# Side-chain preferences in a nanobody against excinuclease ABC subunit C

An arginine close to the C-terminus is the most distinctive residue of this site on excinuclease ABC subunit C, a DNA repair protein from Alphaproteobacteria. It offers a charged tip and a long aliphatic stem, just ahead of the leucines that end the chain. All structures and outcomes here are model predictions, untested by experiment.

Target sequence: MPAKAGIALGISYPLVMGGWTYILTNKPRGVLYIGVTSNIAARIAQHRSGTGSAFCRRYGLNRLVLVESHAEILSAIAREKALKAWKRDWKIRLIERNNPDWTDLFERLL

Starting nanobody: QVQLQESGGGLVQAGGSLRLSCAASGTTIRFYIAGWYRQAPGKERELVASISVIGRTKYADSVKGRFTISRDNAKNTVYLQMNSLKPEDTAVYYCAVGPVGKVSSSDDYTYWGQGTQVTVSS

Numbering runs sequentially along each chain, without an antibody scheme. The arginine is target R108, and the nanobody's CDR3 initially lies against it. CDR2 covers target L110, while F31 in CDR1 rests on target W20, S69, H70 and A71. Every swap is made in the nanobody, and each mutant is compared with the template, the best design up to that point.

## 1. S52L

With S52L in CDR2, predicted binding is stronger. Serine contacts target L110, whereas leucine also reaches R108, plausibly giving both a larger nonpolar partner. Nearby, binder V53 meets target L109 and binder I54 forms a main-chain hydrogen bond with it. Binder R30 also bonds to the backbone of target V16. This mutant becomes the template.

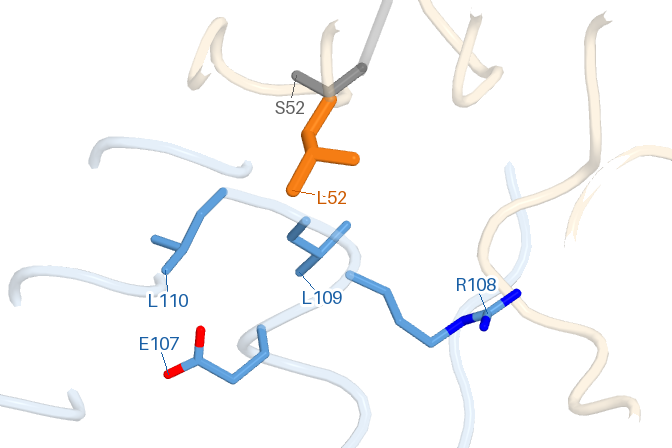
S52L beside target E107, R108, L109 and L110, with the old side chain gray, the new one orange and target residues blue. Each close-up shows one of several predicted models, with close polar atoms joined by dashes; some don't hold up in repeat predictions, and the text doesn't count them.

## 2. V100P

V100P, in CDR3, is computed to be strongly unfavorable. Valine nestles against target V67, R108 and L109, and its backbone hydrogen-bonds to R108. The mutant cannot be placed reliably, perhaps because proline restricts the loop in this template.

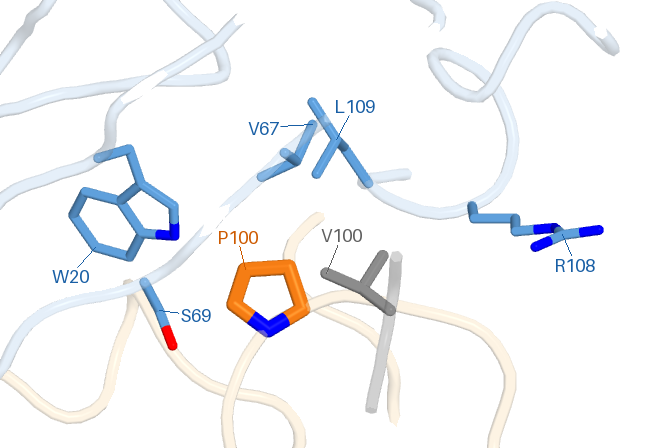
V100P with target W20, V67, S69, R108 and L109.

## 3. V100M

Predicted affinity falls sharply with V100M. Methionine is still hydrophobic, but longer and more flexible than valine, and no dependable complex emerges. Nonpolar character alone appears insufficient beside target V67 and L109.

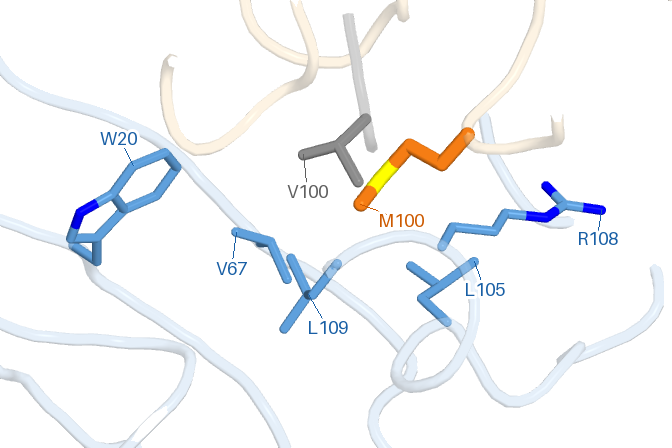
V100M among target W20, V67, L105, R108 and L109.

## 4. I54A

The calculation favors I54A in CDR2. Alanine gives up isoleucine's side-chain contacts with target A41 and L109, but keeps the main-chain bond to L109 and the contact with L110. Binder R30 loses its bond to target V16. These losses do not explain the gain, though a smaller residue may let the backbones pair more comfortably. A54 joins L52 in the template.

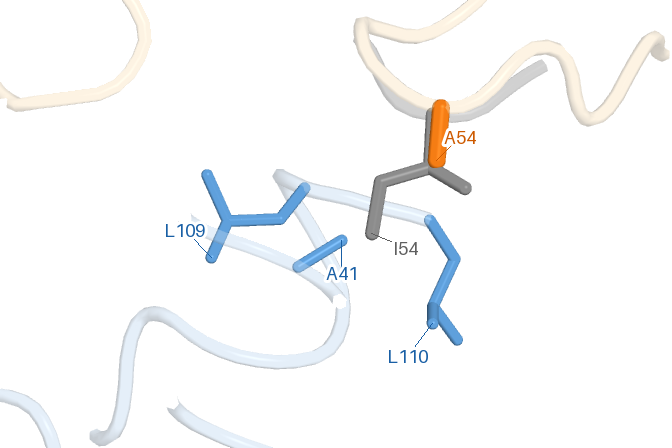
I54A near target A41, L109 and L110.

## 5. V100P

On the updated template, V100P is again predicted to be very damaging. Valine's contacts with target V67, R108 and L109 give way to an uncertain binding mode, so trimming binder position 54 does not make proline acceptable.

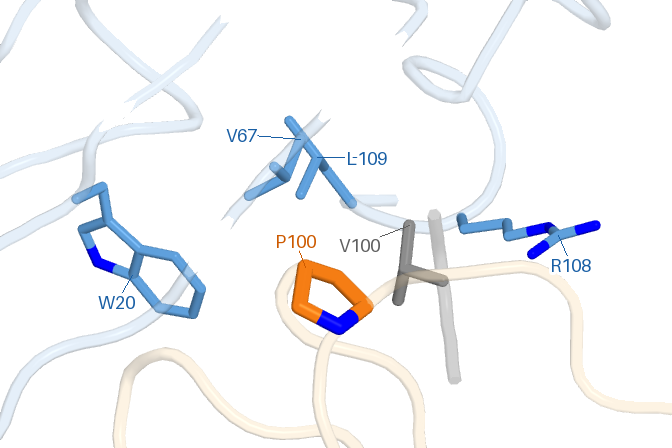
V100P alongside target W20, V67, R108 and L109.

## 6. G101A and D108E

Predicted binding is weaker when CDR3 carries G101A and D108E. Glycine grazes target V67, N98 and L105, and alanine only V67 and N98. Glutamate preserves aspartate's salt bridge with target R108. The added methyl or the longer acid may strain the loop, but their effects cannot be separated.

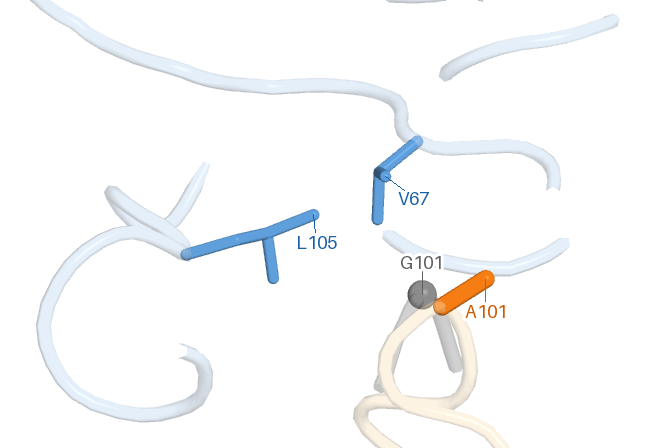
G101A next to target V67 and L105.

## 7. D108Y

D108Y in CDR3 is predicted to be tolerated, with essentially no change. Tyrosine lies against target R108 in place of the salt bridge. Binder R56 also loses its salt bridge to target E107, and binder P99 its backbone bond to R108. Aromatic contact with the arginine may offset these losses. The template keeps aspartate.

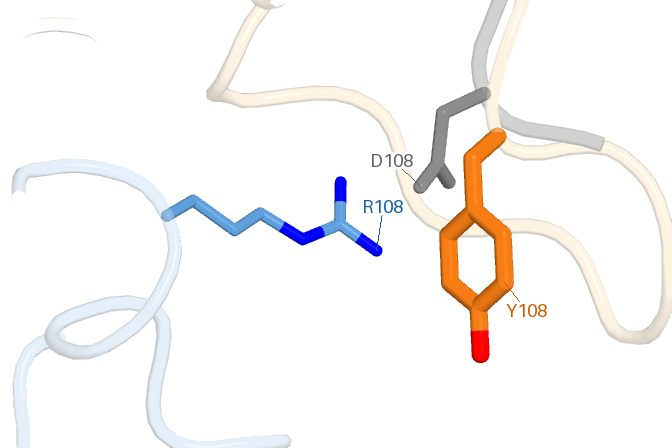
D108Y facing target R108.

## 8. Y109F

Y109F, in CDR3, leaves predicted affinity about level. Neither ring makes lasting contact with the target, so the hydroxyl seems to matter little in this template. The swap is not retained.

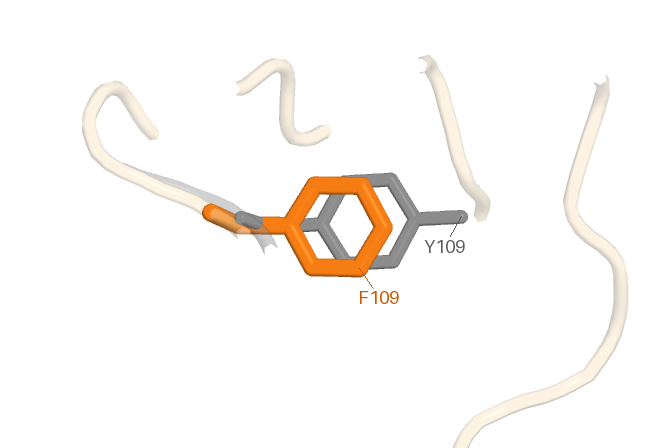
Y109F, with no target residue near enough to draw.

## 9. I33V and L52A

Together, I33V in CDR1 and L52A in CDR2 are disfavored by the calculation. Both original residues lean on target R108. Valine only brushes it, and alanine retains just L110. Backbone bonds from binder G55 to target L110 and from binder P99 to target R108 disappear. Thinner packing around the arginine is a likely cause, though neither swap is isolated.

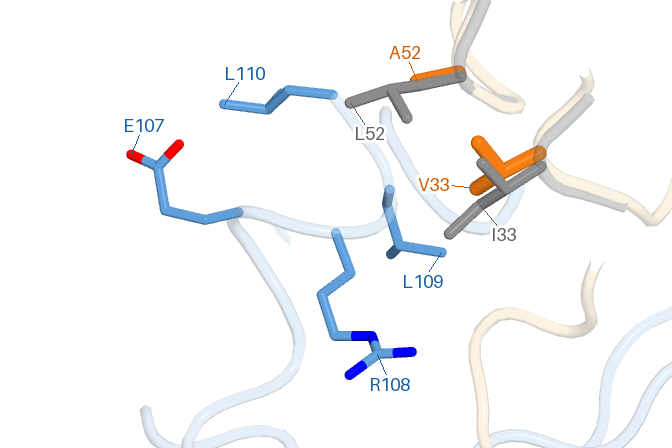
L52A and I33V with target E107, R108, L109 and L110.

## 10. L52D

With L52D, predicted binding is far weaker. Leucine's contacts with target R108 and L110 have no clear replacement, as the mutant finds no trustworthy placement. An acid might seem suited to arginine, but this position probably needs to cover nonpolar surface, where burying a charge is costly.

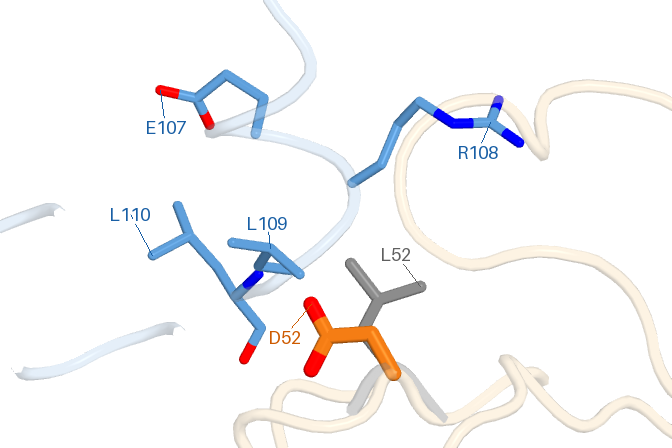
L52D laid onto the earlier design's pose, beside target E107, R108, L109 and L110.

## 11. G55I and R56Y

The CDR2 pair G55I and R56Y is computed to be highly unfavorable. In the template, both positions form main-chain bonds with target L110, and R56 also rests against it and pairs with target E107. The mutant's binding mode is unresolved. Lost glycine flexibility, lost charge or added bulk could each disturb this turn.

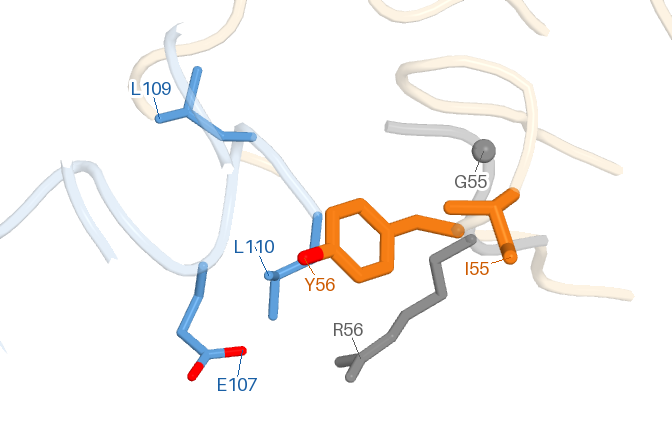
G55I and R56Y overlaid on the earlier design's pose, near target E107, L109 and L110.

## 12. F31E and V100L

Predicted affinity falls steeply with F31E in CDR1 and V100L in CDR3. Phenylalanine spans target G18, W20, S69, H70 and A71, whereas glutamate meets only E68 and S69, bonding to the latter's backbone. Leucine keeps valine's contacts and adds target L105.

The nanobody shifts. Binder R30 gains target W20 and H70, but binder V103 loses its hold on target N98 and N99, and binder P99 its bond to target R108. Removing the aromatic ring is a plausible cause, although the larger leucine may contribute.

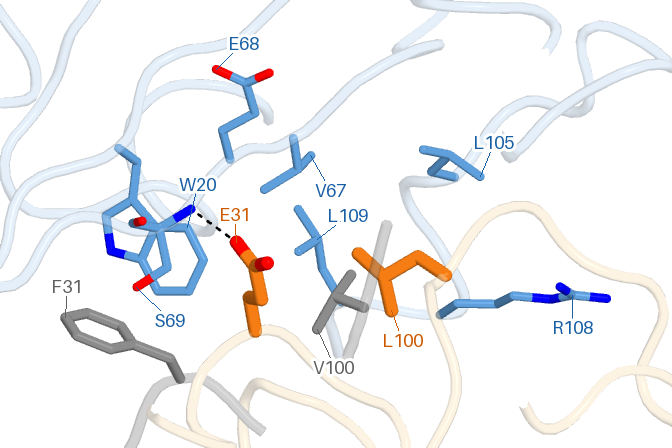
F31E and V100L amid target W20, V67, E68, S69, L105, R108 and L109.

## 13. R56N and G101R

Combining R56N in CDR2 with G101R in CDR3 is predicted to be severely damaging. Asparagine cannot reproduce the salt bridge to target E107, and arginine adds bulk where glycine skims target V67, N98 and L105. With no reliable complex to inspect, either swap could be responsible.

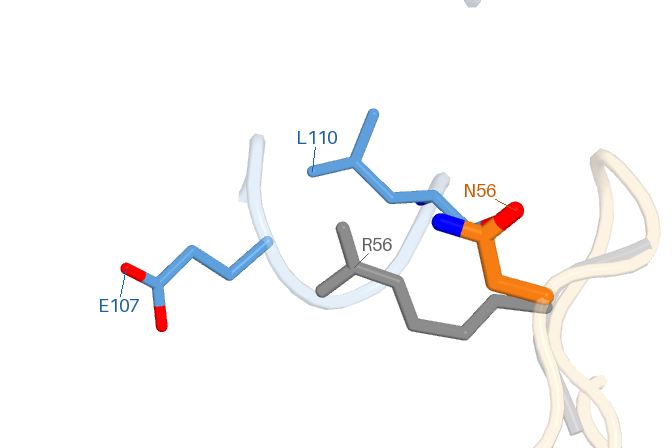
R56N beside target E107 and L110.

## 14. I33W

The calculation strongly disfavors I33W in CDR1. Isoleucine sits against target R108, while the tryptophan mutant has no well-defined position on the target. The indole is probably too large for the space beside the arginine.

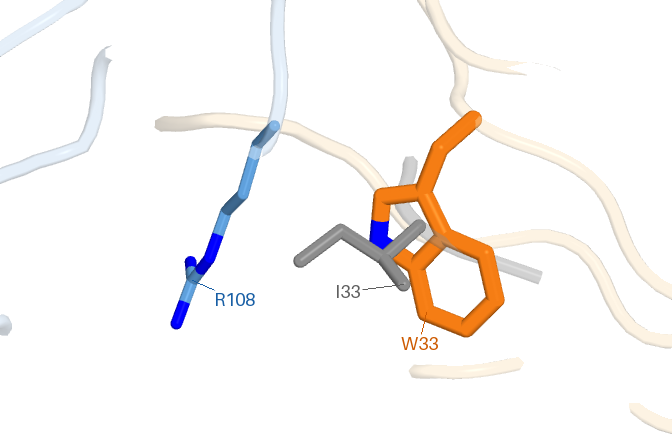
I33W next to target R108.

## 15. T28I and G98Q

With T28I in CDR1 and G98Q in CDR3, predicted affinity rises markedly. Neither original residue contacts the target consistently. Isoleucine now reaches target P14 and A71, and glutamine lightly touches target R108. Framework A24 gains a backbone bond to target Y13, and binder V103 settles against target L105 and R108. Meanwhile, R108 loses its bond to binder K102 and its salt bridge with binder D108.

Wider nonpolar contact could explain the gain, but neither swap can be credited alone. Both enter the template.

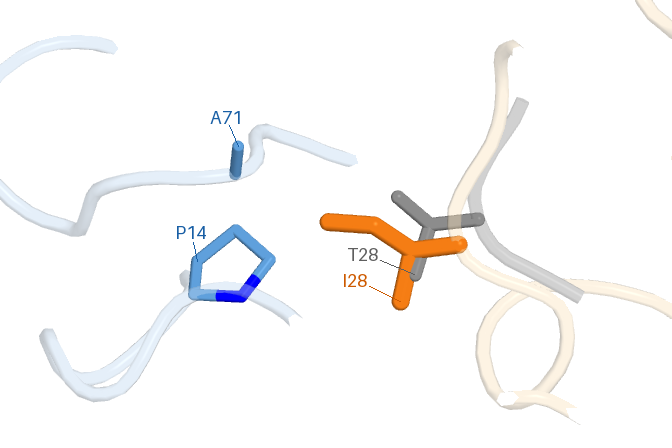
T28I beside target P14 and A71.

## 16. V100P

This time V100P leaves predicted binding virtually unchanged. Proline keeps the backbone bond to target R108 and the contact with L109, exchanging packing against V67 and R108 for W20. Binder I28 gains target Y13 and binder L52 regains target R108, while the A24 bond to Y13 and the R56 salt bridge lapse. The newly added I28 and Q98 apparently make proline acceptable, so its earlier cost depends on context. Valine stays.

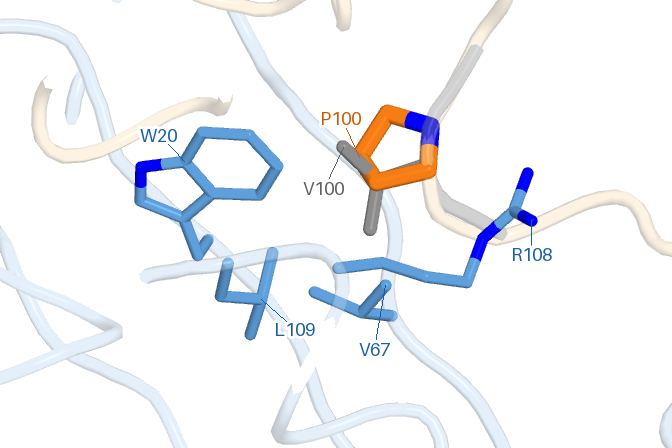
V100P near target W20, V67, R108 and L109.

## 17. Y109F

On the current template, Y109F is computed to be unfavorable. Tyrosine now grazes target R97, whereas phenylalanine makes no persistent contact. Binder K102 regains its bond to target R108 but leaves N98, binder V103 leaves target L105, and the A24 bond is lost. The hydroxyl may help position CDR3 here, although so faint a contact is weak evidence. Tyrosine is kept.

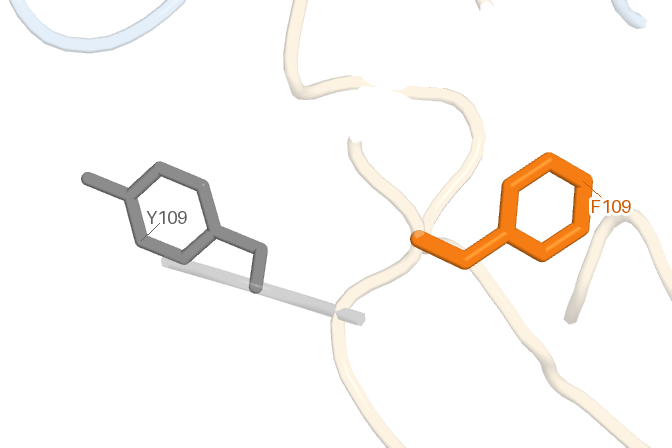
Y109F with the old binder laid onto the new pose, and no target residue close enough to draw.

## What the target wants from a binder

The best design is mutant 15, carrying T28I, S52L, I54A and G98Q. Its modelled interface is confident, and its predicted binding is far stronger than that of the starting nanobody.

Final sequence: QVQLQESGGGLVQAGGSLRLSCAASGTIIRFYIAGWYRQAPGKERELVASILVAGRTKYADSVKGRFTISRDNAKNTVYLQMNSLKPEDTAVYYCAVQPVGKVSSSDDYTYWGQGTQVTVSS

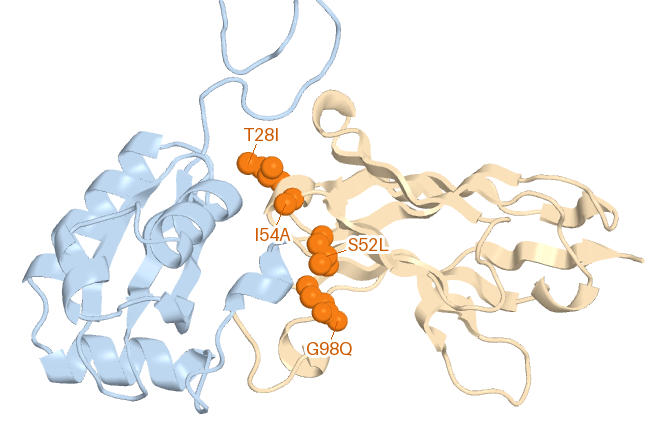
The final complex, with the target pale blue, the binder pale orange and side chains that differ from the start as orange spheres.

The predictions favor medium-sized nonpolar side chains around target R108, L109 and L110: binder I33, L52, V53, V100 and V103. A salt bridge to R108 appears dispensable. Backbone hydrogen bonds also carry the interface, joining binder positions 54–56 to target L109 and L110, P99 and V100 to target R108, and V103 to target N98. Alanine is preferred to isoleucine at binder position 54.

On paired evidence only, the calculations support aromatic F31 against target W20, I28 beside target P14 and A71 together with Q98, glycine at 55 and 101, and R56 opposite target E107. They argue against an acid at binder position 52, tryptophan at 33 and methionine at 100. Proline at 100 and phenylalanine at 109 are neutral at best, and each is predicted to weaken binding in some templates.